Scientist: What stands out at this site is an arginine near the end of a target helix, with a lysine one turn before it and a run of small alanines after it. The target is a RelE/ParE family toxin from Streptomycetaceae, the toxin half of a type II toxin-antitoxin system, and the binder is a nanobody. Here are the starting sequences, each numbered straight along its chain.
Target: MTAEWYILLEEDTRETRRAEGVELRLHRWTLVATQHIDGDEAQAAAAAEKLALRHAPAVLARHARPGDTPARHAFLTQDGGWVVLVKQRHRECHIRVTTARLIHTQEEKEAPPKSFKEKLRSALEDPQPPEPASRPWKPGGET
Starting nanobody: EVQLVESGGGLVQAGGSLRLSCVASGIGAGFLTAAWYRQPPGNERDWVATIGYRKTEYADSVKGRFTVSRDNAKNTLYLQMNSLEPEDTATYYCWDGSDNIWGQGTLVTVSS

Here is the predicted structure of the unmutated complex.
Amino acid sequence: MTAEWYILLEEDTRETRRAEGVELRLHRWTLVATQHIDGDEAQAAAAAEKLALRHAPAVLARHARPGDTPARHAFLTQDGGWVVLVKQRHRECHIRVTTARLIHTQEEKEAPPKSFKEKLRSALEDPQPPEPASRPWKPGGET
Amino acid sequence: EVQLVESGGGLVQAGGSLRLSCVASGIGAGFLTAAWYRQPPGNERDWVATIGYRKTEYADSVKGRFTVSRDNAKNTLYLQMNSLEPEDTATYYCWDGSDNIWGQGTLVTVSS
């Protein structure tokens, strides 16, 4: 494969949690999409610009109507990335758009199933550690 | 320029099901954020469902009955509509948030 240019789209993913009757609004930058660009760095930059100028985040999409124009400030940073502020109908989302080259890919592989003896040994040595409270990085690759 | 074409609408009896499709074509076609809307006769266009990065949301009136999905290899957005009610009668529109482009709509009529 030749060198692969991508656009990385990150959004400020807001979470609402309740703790002791109080609503907490949390902010987390999430890599929401990667988009392959069939082309060189200049073509990737042009596609990133298009996305920064046009992308409508899902959190704002609910109220989109023909003729609506959301408020948008799209900033090109000195290192070539985009920071975008989008506001529509009193909702706000922050977006980051960058270009990148895909350097390495590794697919998940599950270890082979343990034999009966190995399952028994594992049960005695590590009888089921608690599952971590949070998952490691998760790719956006369903659908 | 991206173009969206909806299909799958028609006449269906209450309690029935339909699956709508929206195909995106053109340079840069694809769905990053997409949605379905509907416009009942004589009314404003209403939001139905949004599909974005790993998060899908539905209007309260369709939750549990409608499912949005997409197939990025085919540049196609789907809306599976089950347990249809006469109040679901509308022209259904596909929306692509990346280019802020709307399809022309497909009519769904639910008879009692």

Colleague: That arginine is R54 and the lysine is K50. The structures are models, and whether a replacement helps, hurts or changes nothing is also a computed judgement, not a measurement. In the starting model, the nanobody's D99, in CDR3, forms a salt bridge with both. Nearby, binder W95 and W102 lie against the alanine-rich surface around target A61 and A64, and binder L32 covers target L51.

Scientist: Start with CDR1, then. T33 sits over target A58. What does T33R do?

Colleague: It is expected to be a much weaker binder, so the starting design remains the parent. T33 hydrogen-bonds to the backbone of target A56 and rests against A58. The mutant can't be placed reliably, so its new contacts can't be read. A likely reason is that a long, charged arginine suits this small, largely nonpolar patch poorly.

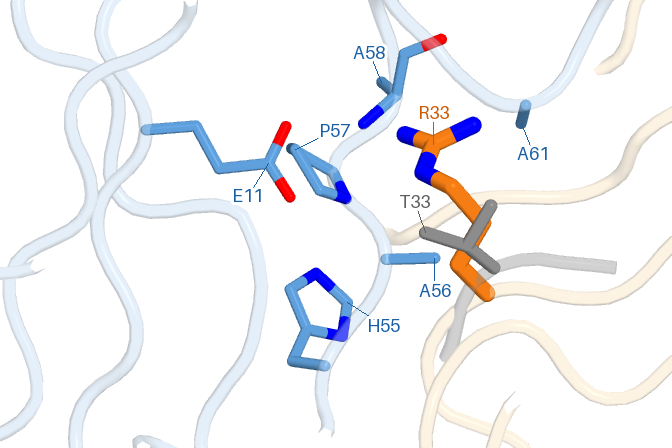
Close-up of T33R, with the old side chain in gray, the new one in orange and target residues E11, H55, A56, P57, A58 and A61 in blue. Each close-up shows one of several predicted models, with close polar atoms joined by dashes; the text goes by what most predictions agree on, which may be fewer bonds.

Scientist: S98 is in CDR3, beside target R54 and H55. How does S98N fare?

Colleague: The mutant comes out behind in the prediction, and the parent is unchanged. S98 only grazes R54 and H55, whereas N98 gains a hydrogen bond to H55. That should look like a benefit, so the contacts don't explain the result.

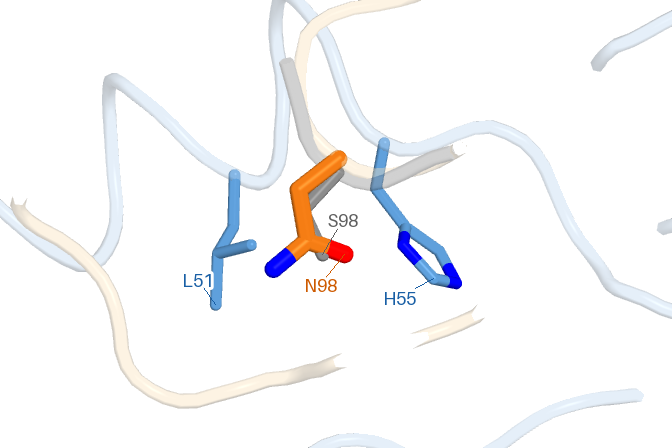
Close-up of S98N, with target residues L51 and H55.

Scientist: Next to it is G97, whose backbone pairs with the backbone of target A56. What about G97S?

Colleague: Binding is less likely, by the model, so G97 stays. The mutant has no dependable placement, which leaves the fate of that backbone hydrogen bond unknown. Glycine has no side chain, and my inference is that even serine's small one is unwelcome here.

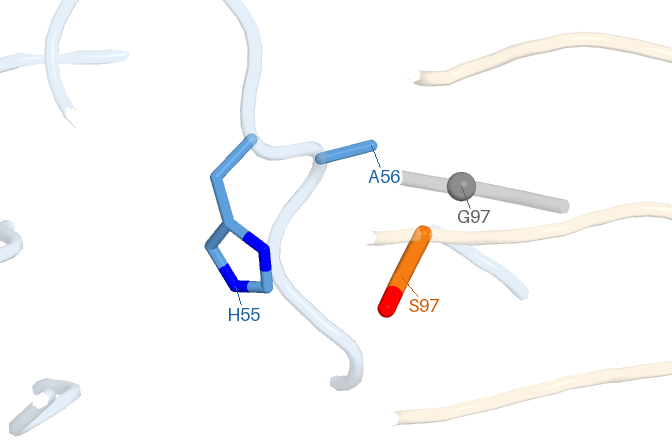
Close-up of G97S, with target residues H55 and A56.

Scientist: Now three replacements together: T33L in CDR1, R54W in CDR2 and N100Q in CDR3. The binder's R54 is not the target's R54, of course.

Colleague: This triple mutant is expected to be a stronger binder than the parent, and all three replacements are carried forward. L33 gives up T33's hydrogen bond but rests against target A58 and A61. W54 lies against target T30, where the binder's arginine had only brushed K138, G141 and E142. Q100 hydrogen-bonds to the backbone of target R54 and touches A56 and P70, while N100 had merely skimmed D68. Binder Y37 also gains hydrogen bonds to the backbone of R62 and H63, and Y53 gains one to E11. More nonpolar contact may help, but the three can't be credited separately.

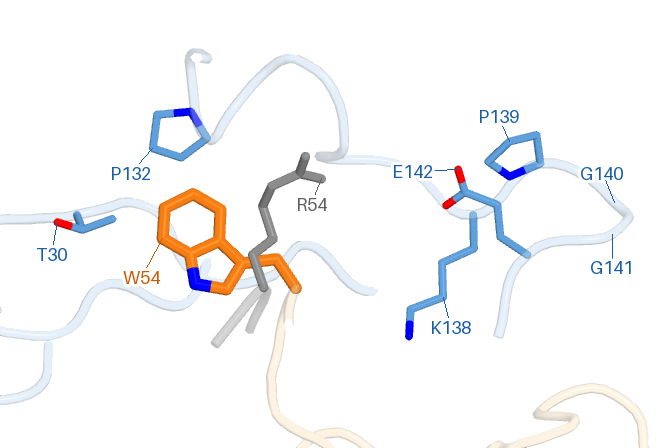
Close-up of R54W, with target residues T30, P132, K138, P139, G140, G141 and E142.

Scientist: With that as the parent, Y53 in CDR2 touches a broad set of target residues: L9, E11, V32, A33, H55 and A58. What follows from Y53Q?

Colleague: The modelled interaction gets stronger, and Q53 joins the parent. Tyrosine's hydrogen bonds to E11 and H55 disappear, along with much of its contact. In exchange, Q53 settles against A33 and T34 and hydrogen-bonds to both the backbone and the side chain of T34. Binder W54 now also reaches A33 and P139. I'd infer that a polar amide suits this stretch of strand better than a bulky aromatic ring.

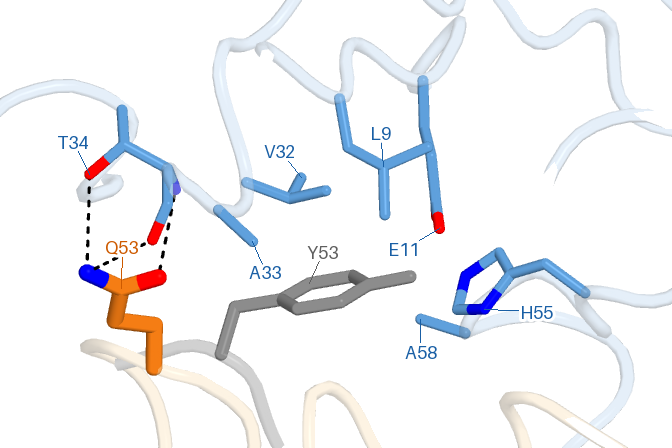
Close-up of Y53Q, with target residues L9, E11, V32, A33, T34, H55 and A58.

Scientist: Back to CDR1. I27 lies at the rim, near target K50. Does I27E matter?

Colleague: Hardly, by the prediction: the mutant is about level with the parent, which is kept. I27 only grazes K50, and E27 makes no lasting contact with the target. An acid near a lysine could in principle attract it, but no such pairing appears in the model.

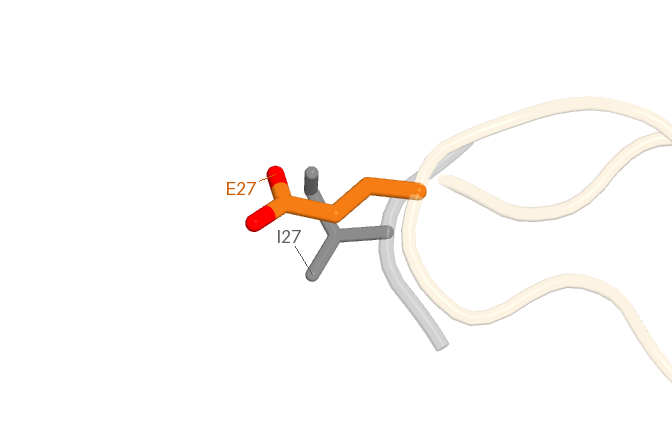
Close-up of I27E, with no target residue close enough to be drawn.

Scientist: Q100 came in with two other replacements. What if it alone goes back to asparagine, Q100N?

Colleague: That mutant is predicted to bind less well, so Q100 stays. N100 loses the hydrogen bond to the backbone of target R54 and the contacts with A56 and P70, and just skims R54 and D68. Binder L33 also loses A61, and W54 loses K138 and P139. Asparagine has the same amide on a shorter side chain, so reach is the probable difference. This test isolates position 100: in this parent, glutamine is favored over asparagine.

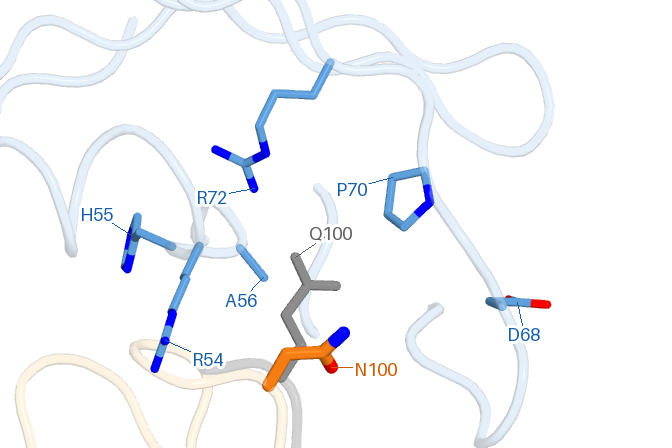
Close-up of Q100N, with target residues R54, H55, A56, D68, P70 and R72.

Scientist: Another set of three: I27T, Q53H and D99M. The last removes the acid that faces K50 and R54.

Colleague: The prediction puts this mutant far behind, and the parent stands. T27 makes no steady contact. H53 keeps the hydrogen bonds to T34 and still touches A33. M99 lies against K50 and its backbone hydrogen-bonds to R54, but the salt bridge is gone. Elsewhere, L33 loses A61 and W54 loses A33 and K138, though Y37 gains contact with R62. The lost charge pairing is the most visible change, yet the combination can't show that it drives the drop.

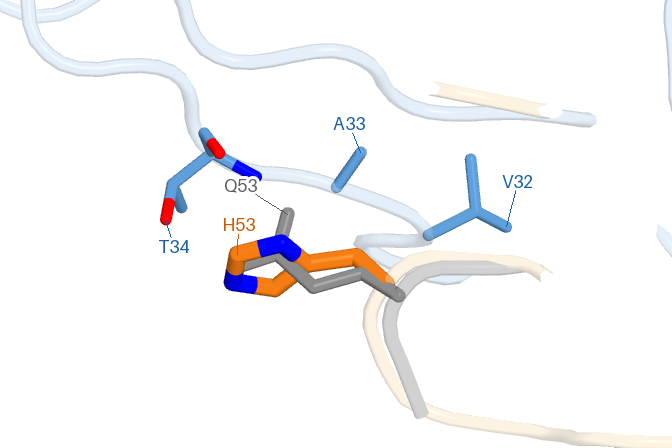
Close-up of Q53H, with target residues V32, A33 and T34.

Scientist: And L32M, L33V and Q100K, which touch two CDR1 leucines and the CDR3 glutamine at once?

Colleague: Much less likely to bind, by the model; none of the three is kept. In the parent, L32 covers target Q35 and L51, L33 sits against H55, A58 and A61, and Q100 holds the backbone of R54. The mutant's pose is too uncertain to say what replaces those contacts. K100 would bring a positive charge close to target R54, a plausible source of repulsion, but the blame can't be divided.

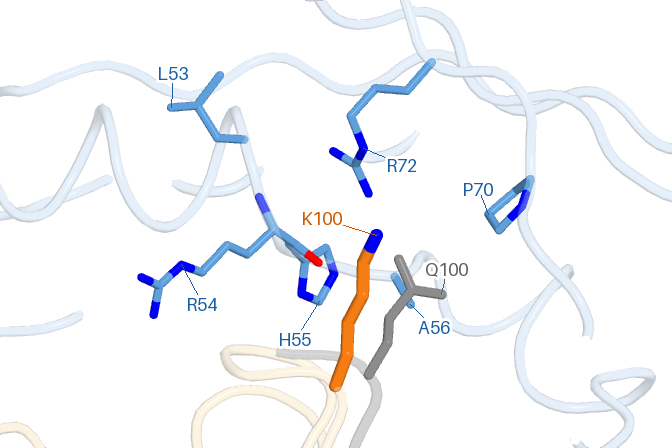
Close-up of Q100K, with target residues L53, R54, H55, A56, P70 and R72.

Scientist: What about L32I, K55S and D99R together? Here the acid facing K50 and R54 becomes a base.

Colleague: The model sees no real change, so the parent continues as it was. I32 still covers L51 but loses Q35. S55 gives up only a faint touch on E142. R99 loses the salt bridge and just grazes R54, and L33 loses A61, while S98 gains a hydrogen bond to H55. Like charges should repel, so the level result is surprising, and the contacts don't settle it. It does caution against treating the D99 salt bridge as indispensable.

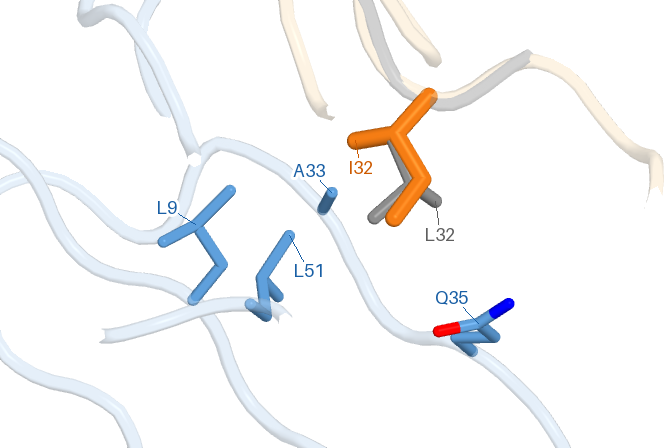
Close-up of L32I, with target residues L9, A33, Q35 and L51.

Scientist: A29 is in CDR1 and has no steady contact with the target. What does A29G change?

Colleague: Predicted binding is essentially preserved, and A29 remains in the parent. G29 does no more than brush target Q35. Removing one methyl group from a residue that isn't engaged gives little reason to expect a shift.

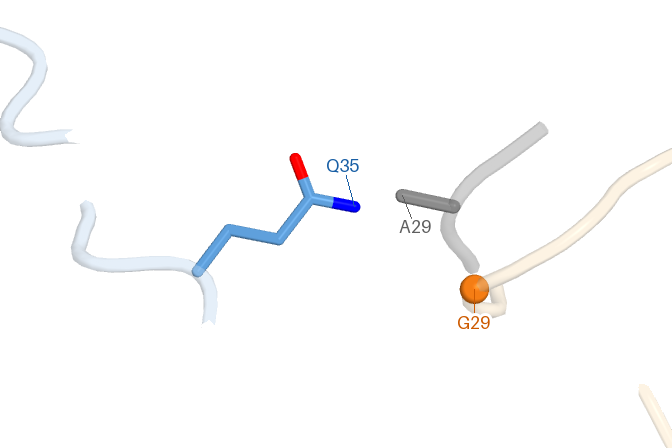
Close-up of A29G, with target residue Q35.

Scientist: In the current parent, S98 pairs backbone to backbone with target H55. How does S98D compare?

Colleague: It is expected to bind about as well as the parent, which is retained. D98 swaps the backbone pairing for a side-chain hydrogen bond to H55 and adds contact with L51. One plausible reading is that the loss and the gain offset each other.

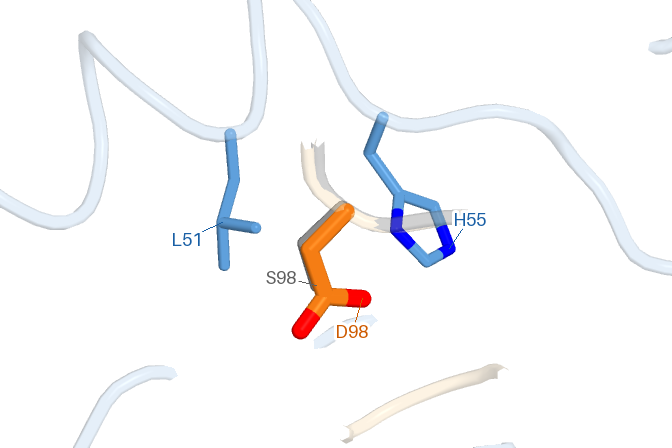
Close-up of S98D, with target residues L51 and H55.

Scientist: Then I27L, G97R and S98V in one mutant?

Colleague: It falls behind in the prediction, so the parent is untouched. L27 finds no steady contact. R97 gains a great deal: a salt bridge with E11, contact with H55, A58 and A61, and a side-chain hydrogen bond to the backbone of A56, where the backbone pairing also survives. V98 keeps its pairing with H55 and adds L51. However, L33 loses A58 and A61, and Y37 loses its hydrogen bond to the backbone of R62. Perhaps the large arginine crowds out L33, though the three replacements aren't separated.

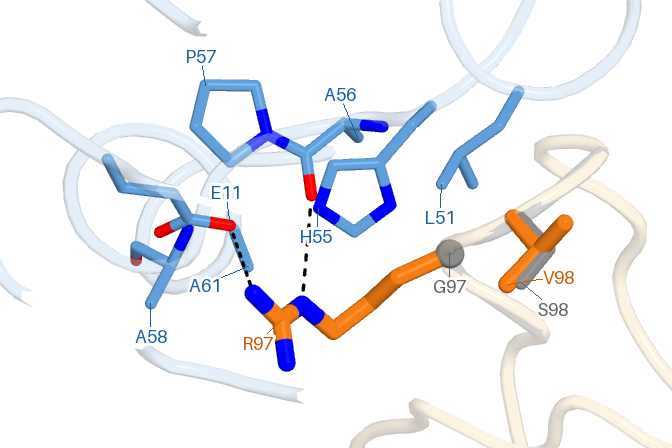
Close-up of G97R and S98V, with target residues E11, L51, H55, A56, P57, A58 and A61.

Scientist: L33K, T50S and G97A go in together next. T50 is the CDR2 residue near target A61 and R62.

Colleague: A much weaker binder is expected, and all three are dropped. The parent's L33 rests against H55, A58 and A61, G97 pairs with the backbone of A56, and T50 makes only slight contact. The mutant's arrangement is unreliable, so no new contacts can be described. A charged lysine in L33's nonpolar setting is a reasonable suspect, but it isn't isolated.

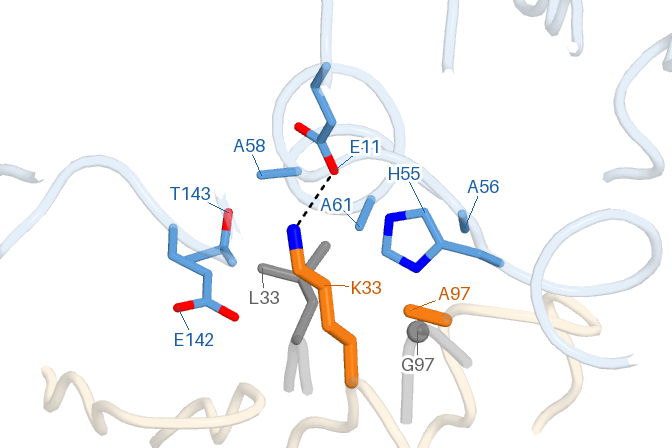
Close-up of L33K and G97A, with target residues E11, H55, A56, A58, A61, E142 and T143.

Scientist: G30 is another CDR1 residue without steady contact. Does a large nonpolar side chain, G30I, find something to hold?

Colleague: Not much, and the computed outcome is a near tie, so G30 stays. I30 only brushes Q35. The backbone of binder R45 gains a hydrogen bond to target R65, with no clear benefit. The new side chain probably lies too far out to matter.

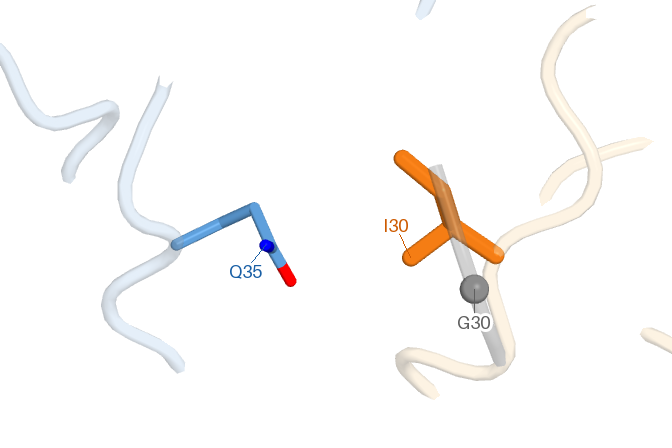
Close-up of G30I, with target residue Q35.

Scientist: G97 again, this time alone and with an aromatic: G97Y?

Colleague: By the model, this mutant is far less likely to bind, and the parent keeps its glycine. No trustworthy placement emerges, so what becomes of the pairing with A56 is unknown. Bulk is the likely problem, in line with the result for serine alone.

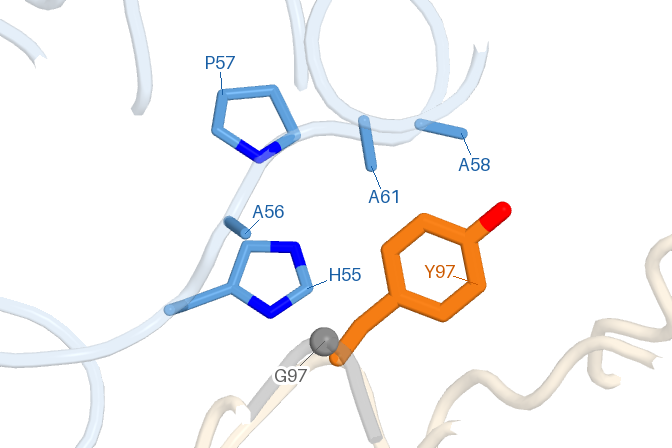
Close-up of G97Y, with target residues H55, A56, P57, A58 and A61.

Scientist: W54 lies against target L31, V32, A33, K138 and P139. What does W54Q cost?

Colleague: Very little, as predicted: the two are about even, and W54 is kept. Q54 touches only V32, and Q53 loses its hydrogen bond to the side chain of T34. Losing so much aromatic contact without a clear penalty suggests that those contacts contribute modestly.

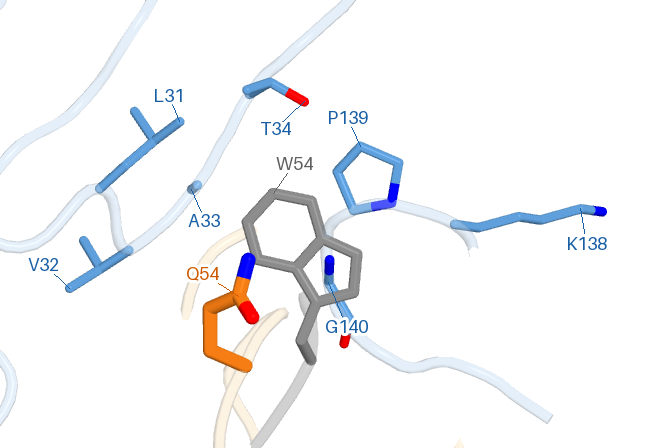
Close-up of W54Q, with target residues L31, V32, A33, T34, K138, P139 and G140.

Scientist: So which design finishes as the overall best?

Colleague: The parent with T33L, Y53Q, R54W and N100Q. It is predicted to bind far more strongly than the starting design, though confidence in its modelled interface is only moderate.
Final nanobody: EVQLVESGGGLVQAGGSLRLSCVASGIGAGFLLAAWYRQPPGNERDWVATIGQWKTEYADSVKGRFTVSRDNAKNTLYLQMNSLEPEDTATYYCWDGSDQIWGQGTLVTVSS

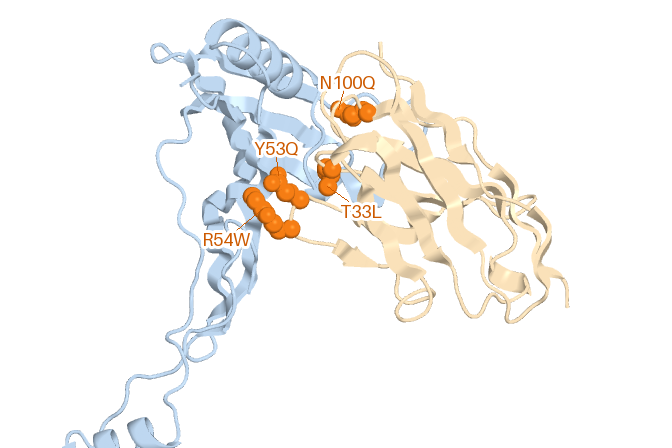
The whole final complex, with the target in pale blue, the binder in pale orange and the side chains that differ from the start as orange spheres.

Scientist: What does this target want from a binder?

Colleague: The predictions favor a nonpolar side chain at 33, against target A58 and A61; arginine alone fares badly there, while leucine's own share is untested. They favor glutamine at 53, bonding to T34, and at 100, reaching the backbone of R54. Position 97 should stay glycine: serine and tyrosine each hurt alone, and mutants carrying arginine or alanine also fall behind. At 98, serine or aspartate looks acceptable, while asparagine did worse in the starting design.

W95 and W102 cover the alanine surface, and Y37 bonds to the backbone from A61 to A64; none of these was varied, so keeping them is the cautious choice. L32 covers L51, and isoleucine appears tolerable. D99 suits K50 and R54 by charge, but its importance is unresolved. W54 is optional beside glutamine, and the rim at 27, 29 and 30 offers little. Above all, avoid bulk at 97, a charge at 33 and a shortened side chain at 100, and don't assume that more contacts mean stronger predicted binding.